# Editing a minibinder against YbeY

The target is endoribonuclease YbeY from *Jonquetella anthropi*.

Target sequence: MKVSLAWEKSEAGGLLEEWLASHQGDLSCVLEELYRENFPESSGWDELEISLQFLDEEAMAALNGQYRGENRPTDVLSFPLWENDGHLELPPAGGVLPLGDLVFCRPVLDANAAAAGTSVQSELALLLAHGALHLIAWDHDTEERRAAMWAVQERYRQRILERAGACVKEG

Starting binder: MSPEAIEALSILAEIKAFRLERRFPGVEVRYYPEPIEGGEIVFVVEVEVENAEDWEEVERIAERYKKIMERVGAVEVTVRQR

Backbone model:
Amino acid sequence: MKVSLAWEKSEAGGLLEEWLASHQGDLSCVLEELYRENFPESSGWDELEISLQFLDEEAMAALNGQYRGENRPTDVLSFPLWENDGHLELPPAGGVLPLGDLVFCRPVLDANAAAAGTSVQSELALLLAHGALHLIAWDHDTEERRAAMWAVQERYRQRILERAGACVKEG
Amino acid sequence: MSPEAIEALSILAEIKAFRLERRFPGVEVRYYPEPIEGGEIVFVVEVEVENAEDWEEVERIAERYKKIMERVGAVEVTVRQR
């Protein structure tokens, strides 16, 4: 099975959209590894599709306020298409499985990267791994689940950065 | 329904419309708030499917989008074959 990333070009993502376009193959490969390890049902499909979207702060706050009850922008919202009450209810196998949507807010990512002393690409890599797990109904509502999810998403953040970050230019 | 809920549903519908129209040639998605009797507003999503072989898959996906959107407000989703 392979993973595809699909997004509509926007102004809200800025340089992160260029980074995604430049590294789409590497990101897809790492996410394929993530799903092979953590989503055994994926063998029933030829392709898993993830939709990506960037929103500005105002649009993200509107969405987050209505969807999660928090009237502020957040870094990412995940919309798993086949999740029902914490479990996956998958359609018939075969062909392409659209997993759902990851919606990012670049200004929040910028702020988080600055606070953590990391690059915005590292923050996006973390949120891609984090969102990928949410799309298969992983959750972090208990301490045990939070710890397990954190370990996996951090491992895959590093794998993304190793493939894409090794191309970070020095001049 | 508040203007904030209409905005949030519009954002969600646009994201979902992009996925459906990109994946299924001949699918057209329209969405709008609709006043109904009693002064309430229902958010309407209309999905038109041109190719009969896509019908069942489009209908399944549209039903899942409806579930996601209904966490924000009252939503009606219709799938029609052209």
């Amino acid at each position: 099975m392979k993973v595809s990333l699909a997004w509509e070009k926007s102004e809200a993502g800025g340089l992160l959209e260029e980074w995604l376009a430049s590294h789409q193959g590497d990101l897809s490969c790492v996410l394929e590894e993530l799903y092979r390890e953590n989503f055994p049902e994926s063998s029933g499909w030829d392709e898993l599709e993830i939709s990506l979207q960037f929103l500005d702060e105002e649009a993200m706050a509107a969405l987050n306020g209505q969807y999660r009850g928090e009237n502020r922008p957040t870094d990412v919202l995940s919309f798993p298409l086949w999740e029902n009450d914490g479990h996956l209810e998958l359609p018939p196998a075969g062909g392409v499985l659209p997993l759902g949507d990851l919606v990012f807010c670049r200004p929040v990512l910028d702020a988080n990267a600055a606070a953590a002393g990391t690059s915005v690409q590292s923050e996006l890599a973390l949120l891609l791994a984090h969102g990928a797990l949410h799309l298969i109904a992983w959750d972090h509502d208990t301490e045990e689940r939070r710890a397990a999810m954190w370990a996996v998403q951090e491992r895959y953040r590093q794998r993304i950065l190793e493939r894409a970050g090794a191309c970070v230019k020095e001049g | 329904m508040s203007p904030e809920a209409i905005e949030a549903l519009s954002i969600l519908a646009e994201i979902k419309a992009f996925r459906l129209e990109r994946r299924f040639p001949g699918v057209e998605v329209r969405y709008y708030p609709e006043p109904i009797e009693g002064g309430e507003i229902v958010f309407v999503v209309e999905v038109e499917v041109e190719n009969a072989e896509d019908w069942e898959e489009v209908e399944r996906i549209a039903e899942r989008y409806k579930k996601i959107m209904e966490r924000v407000g009252a939503v009606e989703v219709t799938v029609r074959q052209r």

All structures and binding outcomes here are computed predictions, with nothing measured in the laboratory.

## Round 1: E14L

With E14L, in the binder's first helix, computed binding goes down sharply. The glutamate lies near the target's E8, so removing a like charge might seem helpful. But leucine finds no stable partner, and the binder shifts, losing contacts with the target's A62 and L63 through its own E7 and A8. The local contacts do not explain the shift.

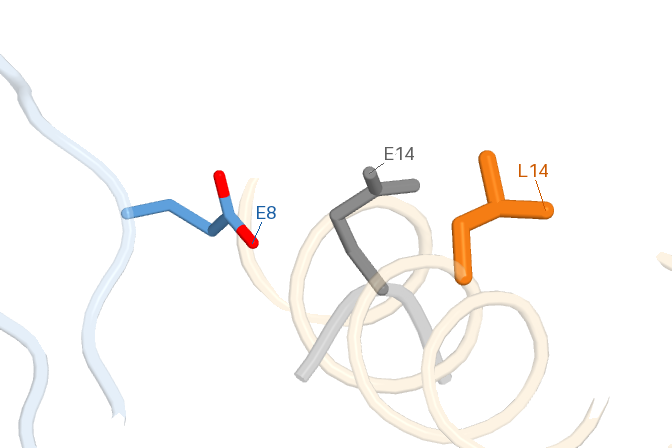
E14L beside the target's E8, with the old side chain gray, the new one orange and target residues blue. These views use one predicted model apiece and draw its polar contacts as dashes; the text goes by what most predictions agree on, which may be fewer bonds.

## Round 2: I15L

Predicted affinity increases with I15L, also in helix 1. Leucine keeps isoleucine's contacts with the target's strand residues Q53 and D101, while the binder's I11 now reaches the target's L63. Moving the branch further from the backbone may let the helix settle more snugly. This design becomes the running best.

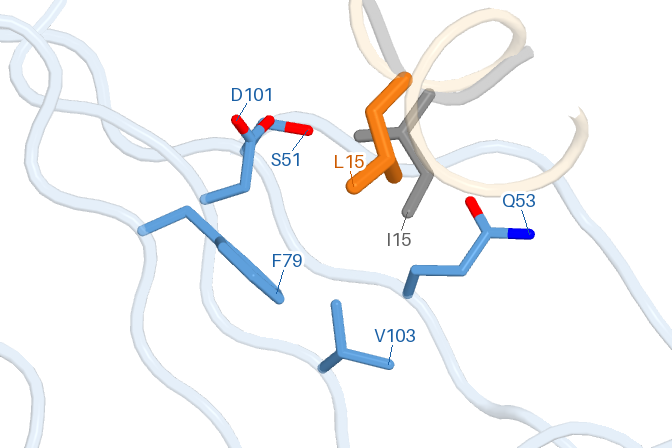
I15L with the target's S51, Q53, F79, D101 and V103.

## Round 3: L15N

L15N makes the modelled interface deteriorate badly. Asparagine hydrogen-bonds to the target's S51 and still meets Q53, but leaves D101, and the start of the helix loses contacts with the target's A62 and Q66. The new bond probably cannot repay the loss of leucine's nonpolar surface, and L15 stays.

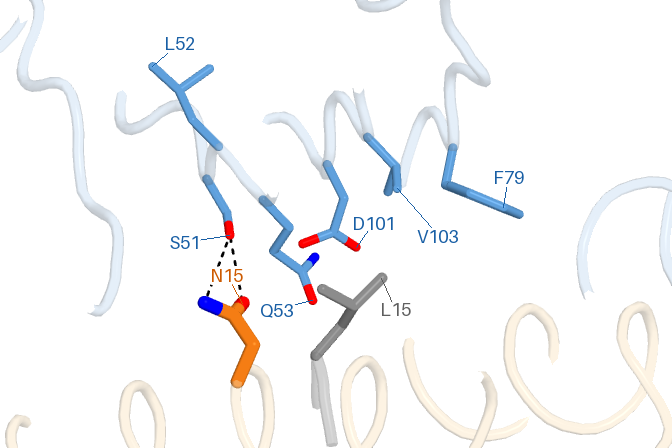
L15N among the target's S51, Q53, F79, D101 and V103.

## Round 4: R60S

R60S, in helix 2, leaves computed binding essentially unchanged. Arginine rests against the target's loop residues W82, P91 and P92, whereas serine only grazes W82, and the binder's I61 loses that tryptophan. These contacts seem to contribute little. With no gain, the running best keeps R60.

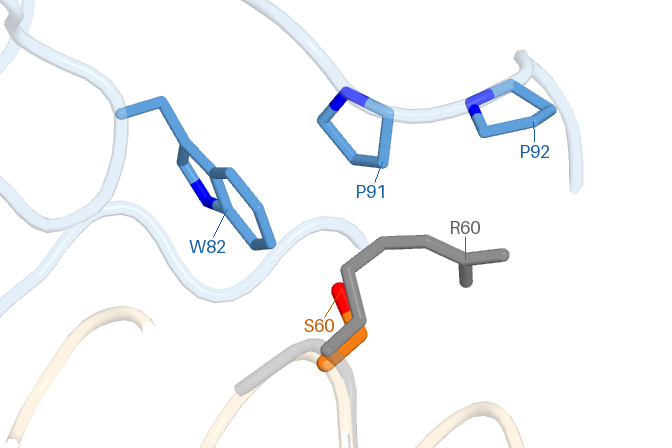
R60S near the target's W82, P91 and P92.

## Round 5: R23A

The R23A design is inferior by the score. In helix 1, arginine lies against the target's V96, presumably using its long hydrocarbon stem. Alanine is too short to maintain a contact, and the binder's L15 also loses the target's D101. The edit is dropped.

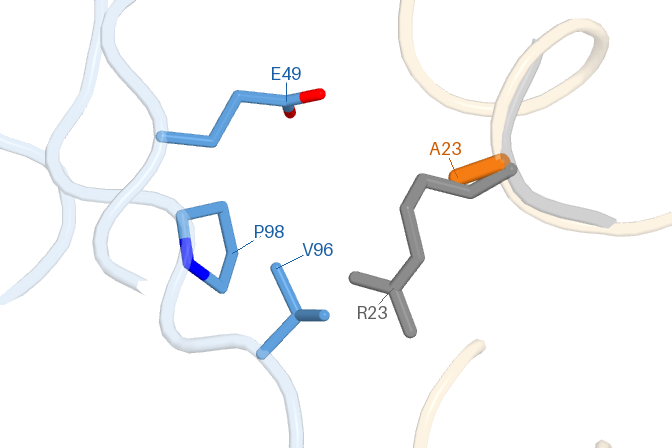
R23A with the target's E49, V96 and P98.

## Round 6: A8E

Predicted affinity decreases steeply with A8E. The binder's alanine, in helix 1, sits against L63 and Q66 of a target helix. Glutamate touches A62 and L63 instead, and the binder's I11 loses the target's L55. A larger, charged group probably fits poorly against this leucine, so A8 remains.

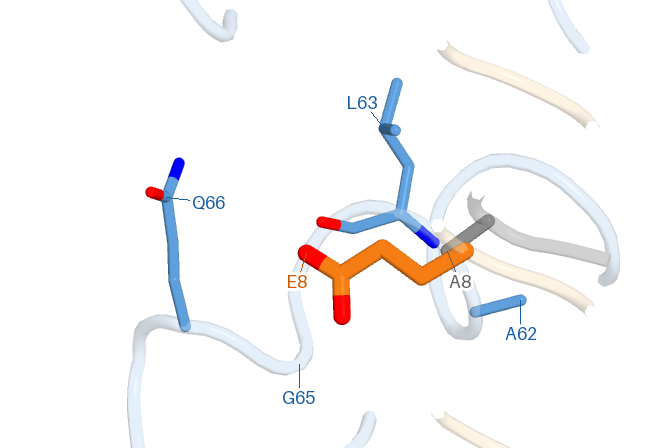
A8E against the target's A62, L63, G65 and Q66.

## Round 7: L15Y

For L15Y, computed binding goes down a long way. Tyrosine keeps the target's Q53 but not D101, and further along the helix the binder's R22 loses its salt bridge to the target's E49. The ring may be too bulky. Together with asparagine, it suggests a site suited to a medium-sized aliphatic residue, and leucine is retained.

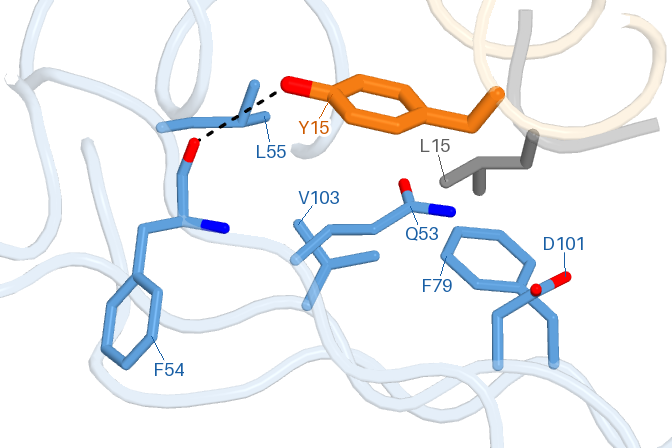
L15Y with the target's Q53, L55, F79, D101 and V103.

## Round 8: I68E

The modelled interface deteriorates severely with I68E. From helix 2, isoleucine nestles against the target's Y67, F79 and L81. Glutamate keeps only F79 and brings its negative charge near the target's D101. Lost hydrophobic packing and repulsion probably both count, and the edit is discarded.

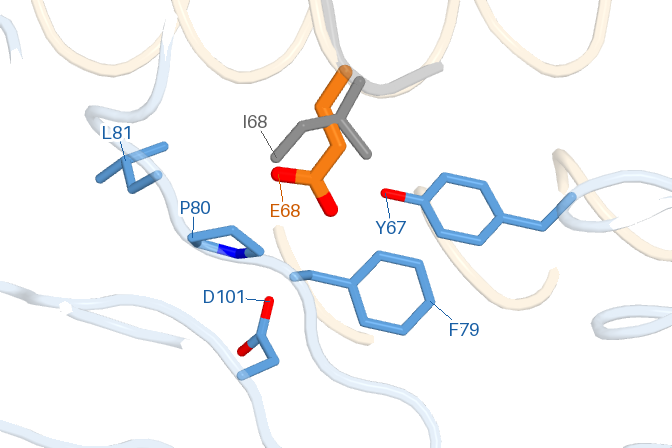
I68E among the target's Y67, F79, L81 and D101.

## Round 9: F18Y

F18Y is far inferior by the score. Phenylalanine, in helix 1, spans the target's A6, W7 and E8, but tyrosine holds only E8. The binder's R22 also loses the target's A6 and its salt bridge to E49. There may be no comfortable place for the added hydroxyl, and F18 stays.

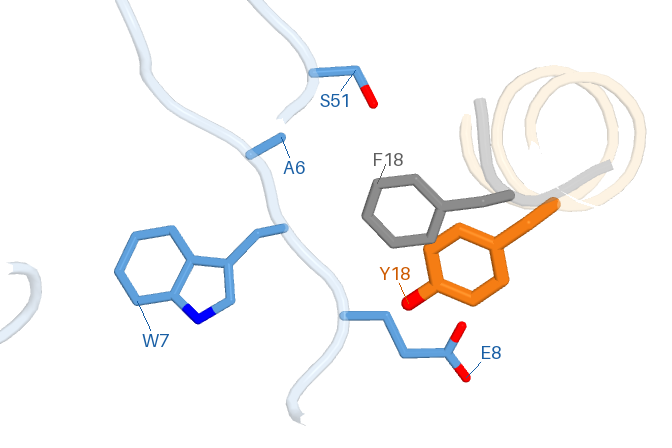
F18Y beside the target's A6, W7, E8 and S51.

## Round 10: R64L

With R64L, in helix 2, predicted affinity decreases greatly. Both side chains touch the target's L81 and W82, though the binder's R60 and I61 lose contacts with the target's P92 and W82, respectively. In the starting model, arginine also hydrogen-bonds to the backbone of the target's L81 and E83. Leucine's side chain cannot do this, which may matter. Arginine is kept.

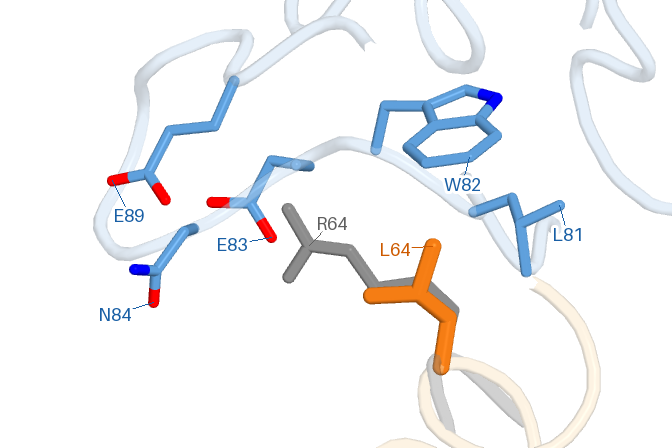
R64L along the target's L81, W82, E83, N84 and E89.

## Round 11: A8F

Computed binding goes down heavily with A8F. The ring adds the target's Y67 and F79 to alanine's partners, L63 and Q66. However, the binder's I68 and V72 lose the target's Y67, and its L12 loses L63. Phenylalanine appears to gain contacts by displacing its neighbours, and it is not carried forward.

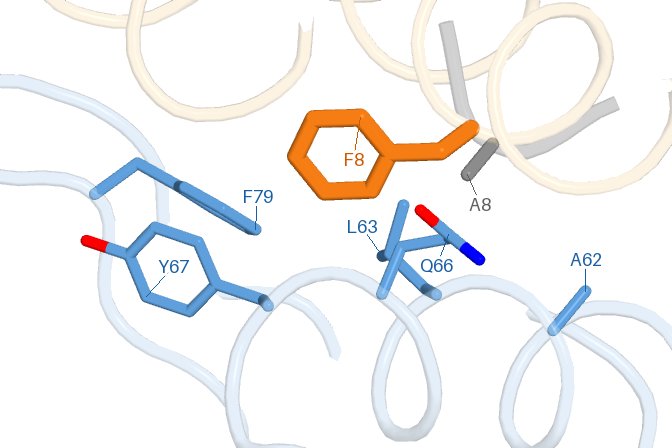
A8F with the target's A62, L63, Q66, Y67 and F79.

## Round 12: A8S

A8S causes a large deterioration in the modelled interface. Serine still touches the target's L63 and Q66 and adds hydrogen bonds to the backbone of A62 and L63, so the contacts alone do not explain the loss. Burying a hydroxyl may cost more than those bonds return. All three substitutions point to a tight, nonpolar site, and alanine stays.

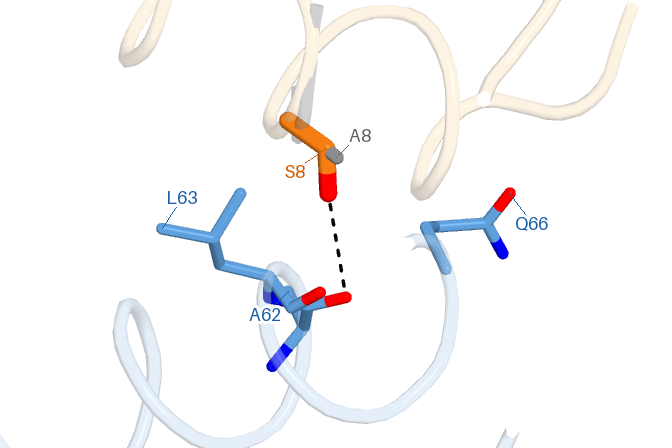
A8S against the target's A62, L63 and Q66.

## Round 13: L12F

Predicted affinity decreases with L12F, in helix 1. Leucine bridges the target's L63 and F79, while phenylalanine meets only F79. The binder's R22 gains a salt bridge to the target's E8, but its E4 and L15 lose Q66 and D101. The rigid ring probably fits the gap less well, and L12 is retained.

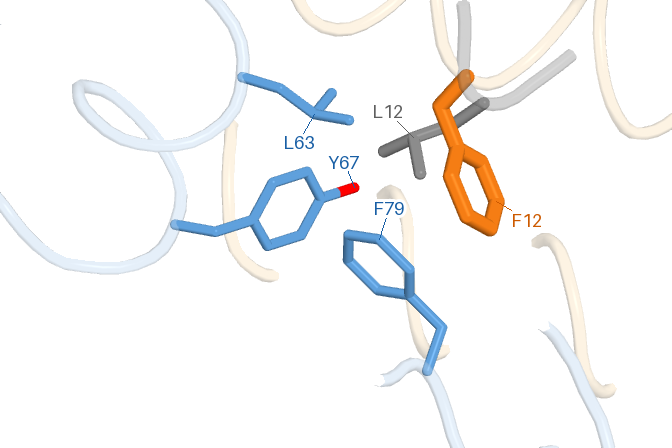
L12F near the target's L63, Y67 and F79.

## Round 14: E4L

Computed binding goes up with E4L. Near the start of helix 1, both side chains lie against the target's Q66, and no new contact accounts for the gain. Leucine may cover the glutamine at a lower cost in shedding water, or may steady the helix. It joins L15 in the running best.

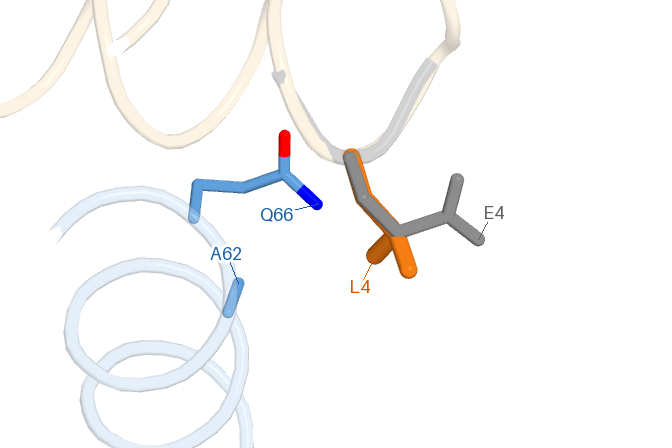
E4L beside the target's A62 and Q66.

## Round 15: I68F

By the score, I68F is much inferior. Like isoleucine in the running best, phenylalanine touches the target's Y67 and F79. Elsewhere, the binder's R64 gains a salt bridge to the target's E89, and its R19 loses L81. These changes give no clear explanation, but with the glutamate result they suggest that both shape and hydrophobicity matter. I68 stays.

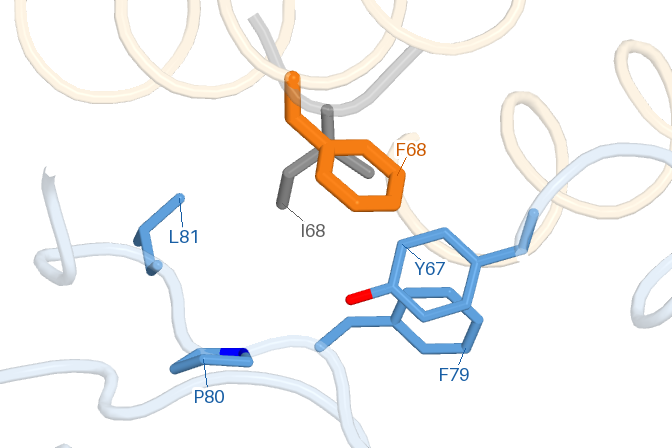
I68F with the target's Y67, F79, P80 and L81.

## The final design

The best design carries E4L/I15L. It is superior to the start by the score, and its interface is predicted with confidence.

Final binder: MSPLAIEALSILAELKAFRLERRFPGVEVRYYPEPIEGGEIVFVVEVEVENAEDWEEVERIAERYKKIMERVGAVEVTVRQR

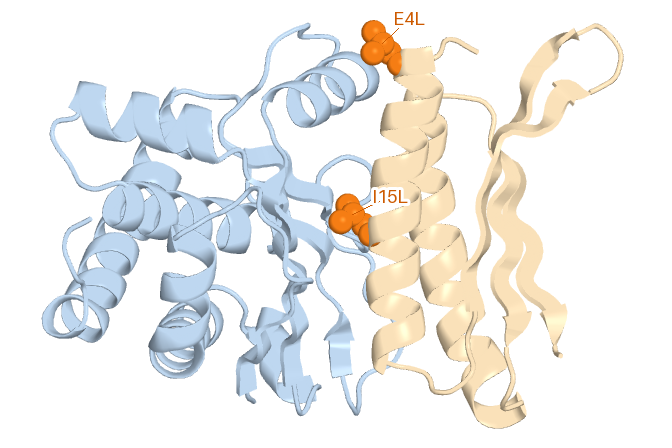
The final complex, with the target pale blue, the binder pale orange and the edited side chains as orange spheres.

## What this target wants

The predictions favor closely fitted nonpolar side chains along the binder's first helix: leucine at 4 against the target's Q66, alanine at 8 against L63, leucine at 12 between L63 and F79, leucine at 15 over Q53, D101 and V103, and phenylalanine at 18 across A6, W7 and E8. In helix 2, they favor isoleucine at 68 against the target's Y67 and F79.

Around this core, the model prefers arginine at binder positions 23 and 64, facing the target's V96 and its L81–E83 loop, and glutamate over leucine at 14. The binder's R19 forms salt bridges with the target's E49 and D101, though no edit tests it. Position 60 tolerates serine.

The predictions argue against aromatic rings at binder positions 8, 12, 15 and 68, and against polar or charged groups at 8, 15, 18 and 68, even where these add contacts or hydrogen bonds.